# Reading a nanobody interface on a bacterial aldolase

The starting design is a 115-residue nanobody (VHH) that sits against strands and adjoining loops of its target, 2,4-dihydroxyhept-2-ene-1,7-dioic acid aldolase from Pseudomonadota. All structures and effects on binding here are a prediction model's presumably sensible estimates, not measurements.

Target sequence, possibly a single domain: MTTQTLTATSIANIRTEKARGYLIQLCKHFAHKIDATFADNKGRIAFGAGVCELNAEDENILIAQVSTANETQLTTLEDVVERHLKRFALKEELSVQWVRD

Starting binder: EVQLVESGGGLVQAGESLRLSCAASGSLGPGNVMGWYRQPPGKQREGVAAITSLGTTFYAESVKGRFAISKANAKNTVYLQMNSLRPEDTAVYYCKVLNVGGLYWGQGTQVTVSS

Predicted starting complex, target first:
């Protein structure tokens, strides 16, 4: 039995008027490969290395939280989430600053 | 669960200042955003100001230069200094906290600015 303890956590607060749109797009993008769901302005993507949780309840701020077993995996997952969000943001430049827990 | 208690609202005359405070109880979590929304009479709730855990501030254009948001991290408290108040600033002001788990609101405090 392999139970992974997700002790490394990082959060980004992203100013955008399209928070809900990016949340849905990110979840839908990964849903064809892995367990990724959204409901009500919240999303969850279960990567093999960890989890990304999303909140777009504030219409002007997208929150992305990534959690992994170690800091190396955390850096990787931060990059995966950030790259995809910036790719989706065709008409604006997103500022993504991660705060490690 | 986050609980929020606002204070500092009231009736003032145009041009005067008020300072709102909001004390949060419970764990805010890293990367939280604290701030203020307001609901003017007969209008939808609108964002006023926000401050991130890194200290980055955001302001609605209508209040930029007049309002200043700050926080006391040790007290889980956010403040809104409202200067040069105008009658159009009349609203119920709500404290907010946003984290990955949810968006939490206070009960609201009435600010009324008379001419």
């Amino acid at each position: 039995m392999t139970t992974q303890t997700l002790t490394a956590t990082s959060i980004a607060n992203i100013r955008t008027e399209k928070a809900r749109g990016y949340l849905i797009q990110l979840c839908k993008h990964f849903a064809h490969k892995i367990d990724a769901t959204f409901a009500d302005n919240k999303g969850r993507i279960a990567f093999g290395a960890g989890v990304c949780e999303l909140n777009a309840e504030d219409e002007n701020i997208l929150i992305a939280q990534v959690s992994t077993a170690n800091e190396t995996q955390l850096t990787t997952l931060e990059d995966v989430v950030e790259r995809h969000l910036k790719r989706f943001a065709l008409k604006e430049e997103l500022s993504v600053q991660w705060v490690r827990d | 669960e986050v609980q929020l208690v606002e204070s500092g609202g009231g009736l003032v005359q145009a041009g005067e200042s008020l300072r709102l405070s909001c004390a949060a109880s419970g764990s805010l979590g890293p990367g939280n955003v604290m701030g203020w929304y307001r609901q003017p009479p007969g209008k939808q709730r609108e964002g006023v100001a926000a401050i991130t855990s890194l200290g980055t501030t955001f302001y609605a254009e209508s209040v930029k230069g007049r309002f200043a948001i700050s926080k006391a991290n040790a007290k889980n408290t956010v403040y809104l200094q409202m200067n040069s108040l105008r009658p159009e600033d009349t609203a119920v002001y709500y404290c907010k906290v946003l984290n990955v788990g949810g968006l939490y609101w206070g009960q609201g405090t009435q600010v009324t600015v008379s001419s």

Numbering is sequential along each chain, not by an antibody scheme. The binder's CDR1 and CDR2 loops gather around target Ile11, Asn13 and Arg15. Its CDR3 lies across the target's hydrophobic Ile61 and Ile63 and reaches an acidic loop carrying Glu57 and Asp58. Binder Tyr37 hydrogen-bonds to that aspartate, and binder Lys96 forms a salt bridge with it. All mutations are in the binder.

## Round 1: Leu98→Phe

As a variant of the starting design, Leu98→Phe is predicted to be a stronger binder. In CDR3, the leucine rests against target Asp58, Ile61 and Ile63. Phenylalanine keeps these contacts and adds Asn55, Ala56 and Glu57, so its broad ring probably fills the space between strands and loop more fully. This variant becomes the current lead.

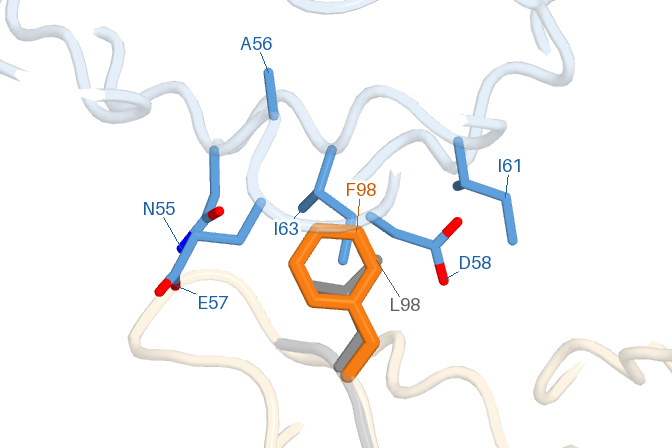
Leu98→Phe, old side chain gray and new one orange, with target Asn55 to Asp58, Ile61 and Ile63 in blue. Throughout, dashed lines are the polar contacts of just the one model drawn; the text follows the consensus of the predictions, so the two can differ.

## Round 2: Ser53→Met + Gly101→Ala

According to the prediction, Ser53→Met + Gly101→Ala makes the binder better at holding the target. In CDR2, Ser53 grazes target Val99, while methionine finds no steady partner. In CDR3, alanine keeps glycine's backbone hydrogen bond to target Lys42, and nearby binder Asn99 gains one to target Asn55. This round alone cannot divide the credit, and both mutations join Phe98 in the current lead.

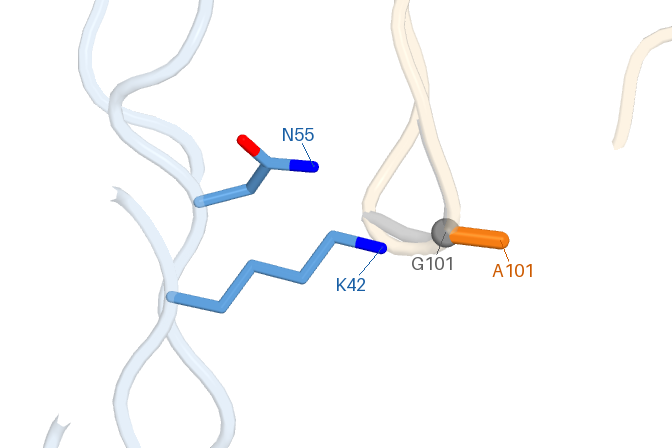
Gly101→Ala with target Lys42 and Asn55.

## Round 3: Leu103→Ser

Consider Leu103→Ser, which is expected to worsen binding greatly. This CDR3 leucine lies against target Glu57 and makes a backbone hydrogen bond with it. Serine offers a hydrogen bond but loses the packing. Binder Phe98 also loses contact with target Asn55 and Glu57, and binder Tyr59 loses a backbone bond to target Arg15. Leucine's bulk may help seat CDR3.

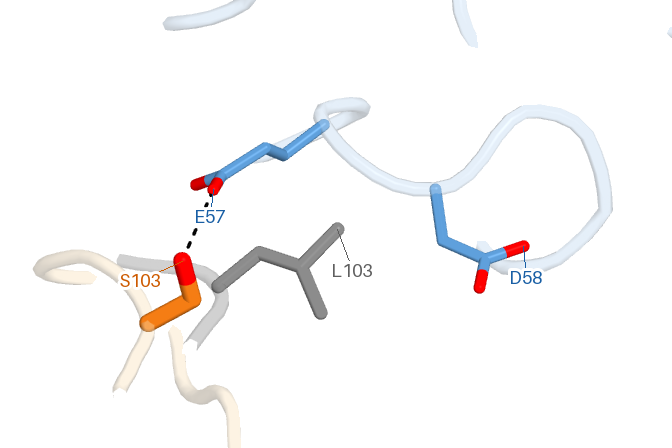
Leu103→Ser with target Glu57 and Asp58.

## Round 4: Phe98→Tyr + Gly102→Pro

As a variant of the current lead, Phe98→Tyr + Gly102→Pro is a far weaker binder in the prediction. In the lead, Phe98 is closely surrounded, and Gly102 skims target Lys42, Asn55 and Glu57. The variant cannot be placed reliably, so its contacts are unknown. A buried hydroxyl or proline's constrained backbone could each disturb CDR3.

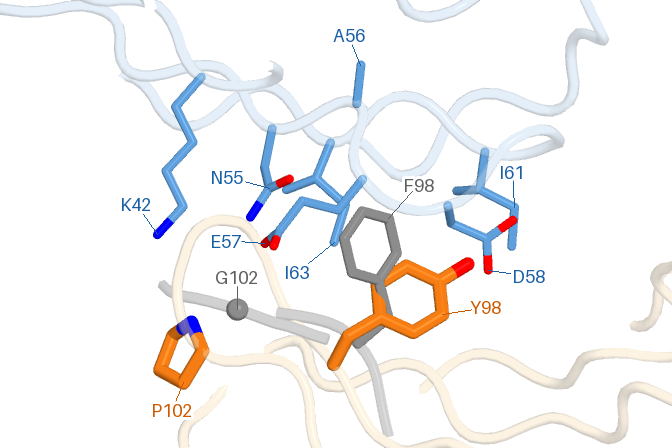
Phe98→Tyr + Gly102→Pro laid onto the earlier design's pose, with target Lys42, Asn55 to Asp58, Ile61 and Ile63.

## Round 5: Pro30→Ile + Asn99→Thr

According to the prediction, Pro30→Ile + Asn99→Thr makes the binder worse at holding the target. In CDR1, isoleucine keeps proline's contacts with target Ile11 and Asp101 and adds Arg100. In CDR3, threonine loses the backbone bond to target Asn55 and only brushes that residue and Ile63. Losing proline's rigidity or adding a branched residue to CDR3 might be responsible.

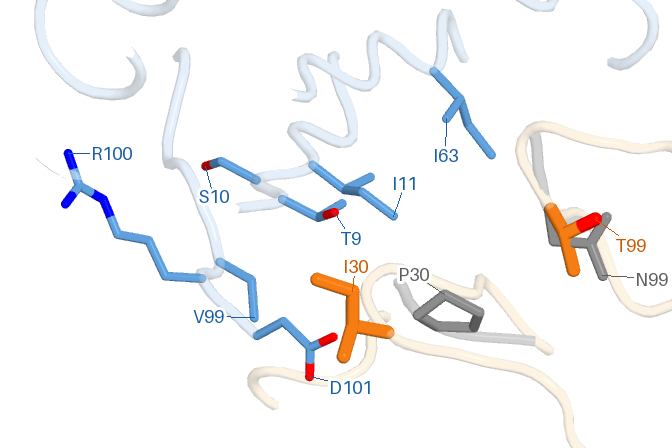
Pro30→Ile + Asn99→Thr with target residues including Ile11, Ile63, Arg100 and Asp101.

## Round 6: Phe98→Leu

Consider the reversal Phe98→Leu, which worsens predicted binding. Leucine still meets target Asp58, Ile61 and Ile63 but no longer reaches Asn55 or Glu57, and binder Asn99 loses its backbone bond. This agrees with round 1 and supports the inference that the ring's wider coverage matters. Phe98 stays.

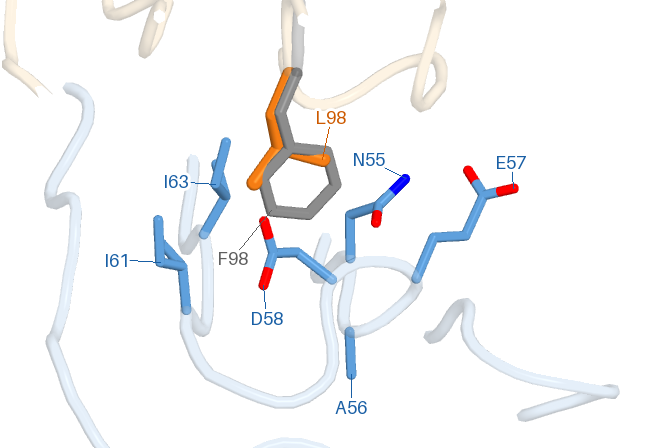
Phe98→Leu with target Asn55 to Asp58, Ile61 and Ile63.

## Round 7: Ala101→Gly

As a variant of the current lead, Ala101→Gly is modelled as an about equally effective binder. The backbone bond to target Lys42 persists, while the one between binder Asn99 and target Asn55 disappears. Neither that bond nor alanine's methyl group therefore seems essential. This hints that Met53 contributes to the gain in round 2, though its contacts do not explain how. The lead keeps Ala101.

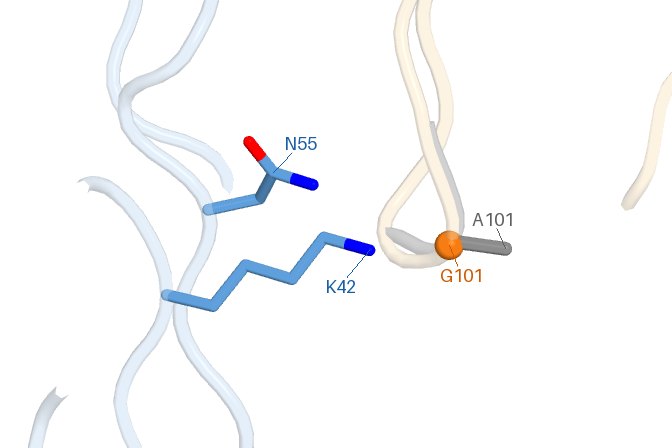
Ala101→Gly with target Lys42 and Asn55.

## Round 8: Gly31→Ser + Phe98→Leu

In the prediction, Gly31→Ser + Phe98→Leu makes the binder much worse at holding the target. In CDR1, Gly31 makes a backbone hydrogen bond to target Asn13. Serine also bonds to Asn13 and adds contact with Ile11, but binder Thr52 loses its packing on Asn13 and binder Tyr59 its bond to target Arg15. Leu98 again covers less surface. The drop exceeds that for Phe98→Leu alone, suggesting that a side chain at position 31 crowds this region.

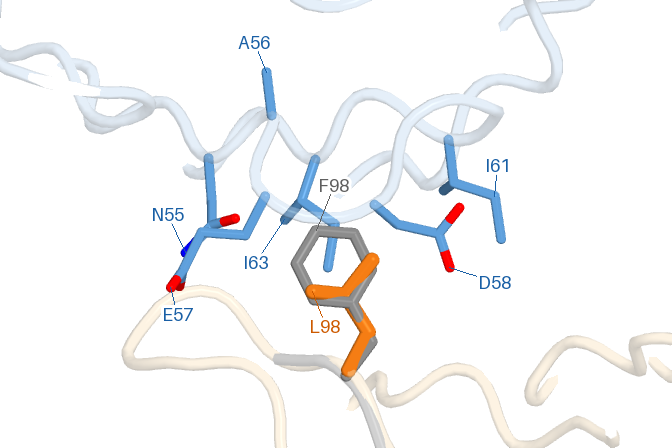
Phe98→Leu with target Asn55 to Asp58, Ile61 and Ile63.

## Round 9: Asn32→His

Consider Asn32→His, which leaves predicted binding about where it is. Both residues make only glancing contact with target Asn13, so this CDR1 side chain probably contributes little to the interface. The lead is unchanged.

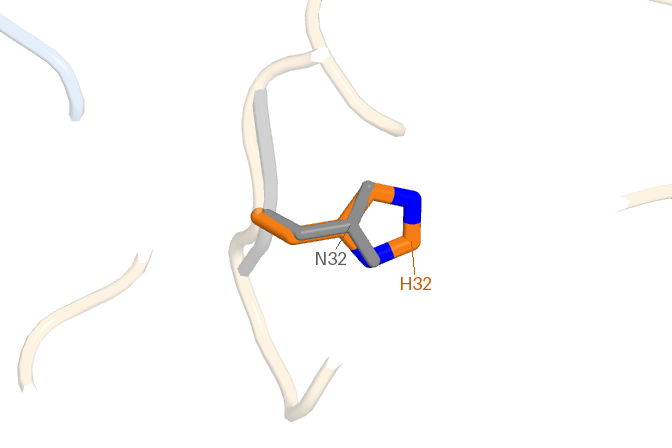
Asn32→His, with no target residue close enough to be drawn.

## Round 10: Val100→Lys

As a variant of the current lead, Val100→Lys is computed to bind about equally well. In CDR3, valine nestles against target Glu53, Ile63 and Gln65, with a backbone bond to Asn55. The variant docks differently, and its lysine lies against target Asn13 and Val99. The tie therefore does not show that lysine fits valine's site, and the lead keeps valine.

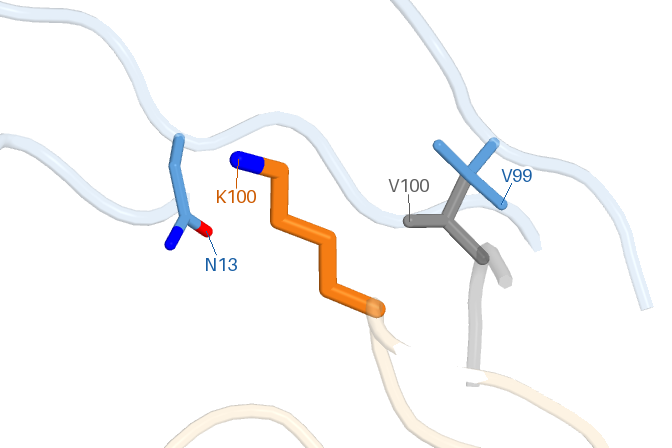
Val100→Lys with the old binder laid onto the new pose, beside target Asn13 and Val99.

## Round 11: Leu103→His

According to the prediction, Leu103→His makes the binder far worse at holding the target. Like leucine, histidine both touches and hydrogen-bonds to target Glu57. However, binder Lys96 loses its salt bridge to target Asp58, Phe98 its contact with target Asn55, and Tyr59 its bond to target Arg15. New packing by binder Met53, Leu54 and Val100 does not compensate. As with serine, a polar replacement seems to unsettle neighboring contacts.

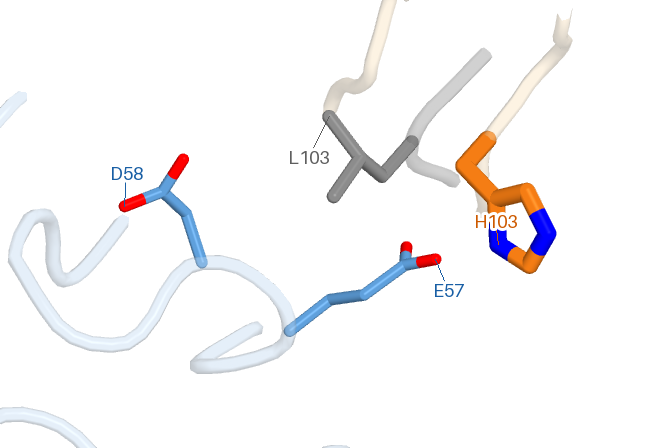
Leu103→His with target Glu57 and Asp58.

## Round 12: Tyr59→Leu

Consider Tyr59→Leu, which is expected to leave binding roughly alone. This CDR2 position trades its backbone bond to target Arg15 for a faint contact, and binder Asn99 loses its bond to target Asn55. Losing the Arg15 bond is thus unlikely to explain the earlier large drops by itself. The lead retains tyrosine.

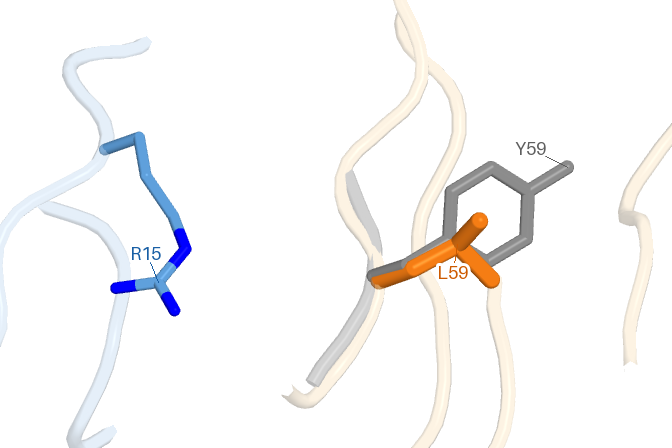
Tyr59→Leu with target Arg15.

## Round 13: Gly31→Asn + Gly102→Val

As a variant of the current lead, Gly31→Asn + Gly102→Val is predicted to be a far weaker binder. In the lead, Gly31 bonds to target Asn13 and Gly102 skims the surface near the acidic loop, but no dependable arrangement emerges for the variant. Glycine allows close approaches and backbone angles that larger residues resist, so either replacement could be at fault.

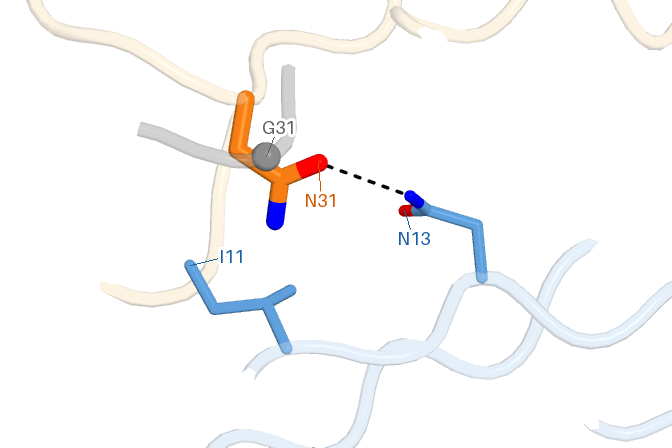
Gly31→Asn with target Ile11 and Asn13.

## Round 14: Thr52→Ser + Leu103→Met

In the prediction, Thr52→Ser + Leu103→Met loosens the binder's hold on the target. In CDR2, serine preserves threonine's contact with target Asn13. Methionine preserves leucine's interactions with target Glu57 and also reaches Asp58, while binder Tyr37 loses its hydrogen bond to that aspartate and Tyr59 its bond to target Arg15. The longer side chain may intrude on Tyr37's partner, although the two mutations' effects cannot be separated.

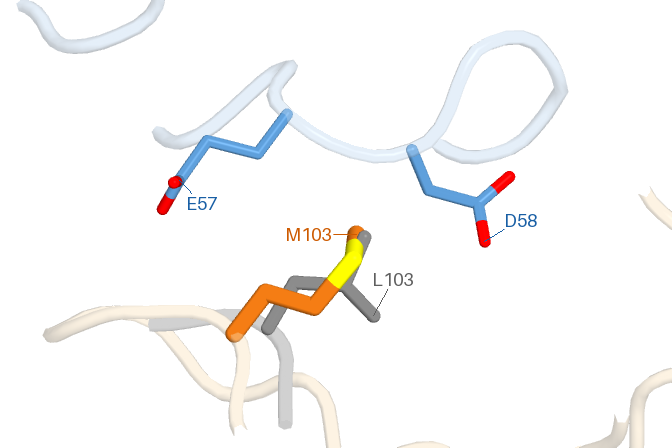
Leu103→Met with target Glu57 and Asp58.

## Round 15: Ala50→Val + Val100→Thr

Consider Ala50→Val + Val100→Thr, which worsens modelled binding. Position 50 in CDR2 hardly reaches target Ile61 with either residue. Thr100 keeps the backbone bond to target Asn55 and adds a hydrogen bond to Gln65, but gives up valine's packing on Glu53 and Ile63. Elsewhere, binder Met53 gains contacts with target Ile11 to Asn13, while binder Pro30, Tyr37 and Phe58 lose interactions. Reduced hydrophobic cover is a plausible cost, but neither mutation is tested alone.

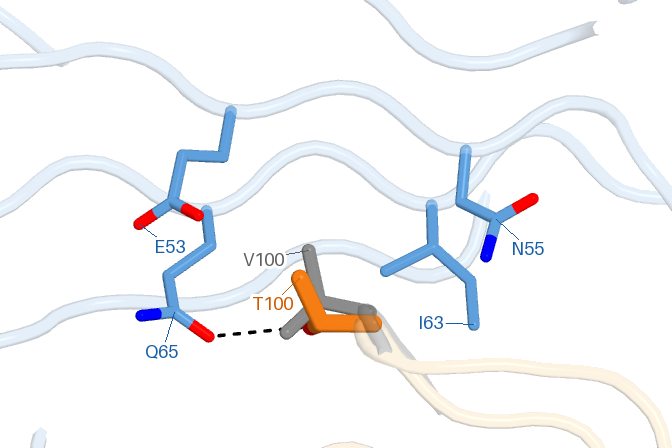
Val100→Thr with target Glu53, Asn55, Ile63 and Gln65.

## Round 16: Tyr59→Phe + Phe98→Leu

As a variant of the current lead, Tyr59→Phe + Phe98→Leu is expected to be a weaker binder. Phe59 only brushes target Arg15, without tyrosine's backbone bond, and Leu98 again falls short of target Asn55 and Glu57. Given round 6, the change at position 98 could account for the decline.

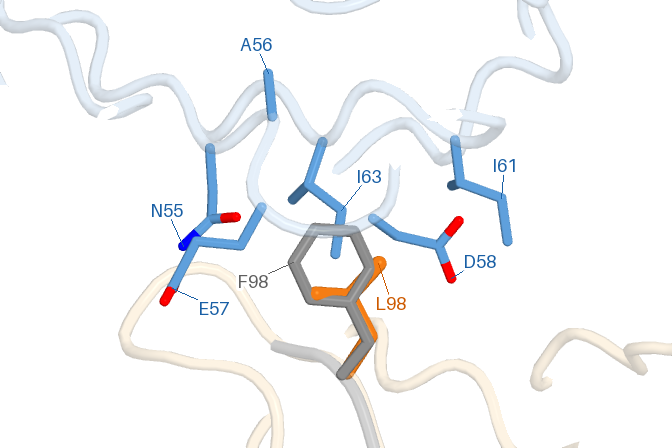
Phe98→Leu with target Asn55 to Asp58, Ile61 and Ile63.

## The resulting design

The best design carries Ser53→Met + Leu98→Phe + Gly101→Ala from rounds 1 and 2. It is predicted to bind far better than the start, with a confidently modelled interface.

Final binder: EVQLVESGGGLVQAGESLRLSCAASGSLGPGNVMGWYRQPPGKQREGVAAITMLGTTFYAESVKGRFAISKANAKNTVYLQMNSLRPEDTAVYYCKVFNVAGLYWGQGTQVTVSS

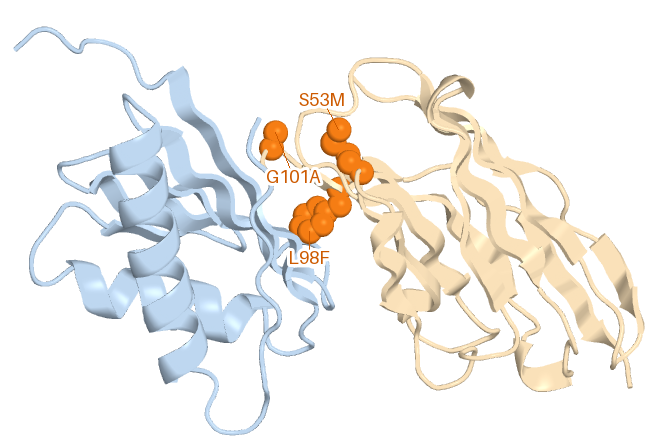
The whole final complex, target pale blue and binder pale orange, with side chains that differ from the start as orange spheres.

## What this target wants from a binder

The predictions favor a CDR3 that lays nonpolar side chains over the target's isoleucines and the adjoining acidic loop. The clearest preferences are phenylalanine at binder position 98, spanning both surfaces, and leucine at 103, against target Glu57. Valine at 100 appears to suit target Ile63, on less direct evidence. Binder Tyr37 and Lys96 supply polar partners for target Asp58, and Gly31 and Thr52 meet target Asn13, though none of these is varied alone. Binder positions 32, 59 and 101 tolerate the single changes tried.

The predictions argue against shrinking Phe98 to leucine or putting serine or histidine at 103. They also counsel keeping Gly31 and Gly102, since every variant replacing either fares far worse, albeit always with a second mutation. On this surface, a new hydrogen bond seems poor compensation for disturbed packing.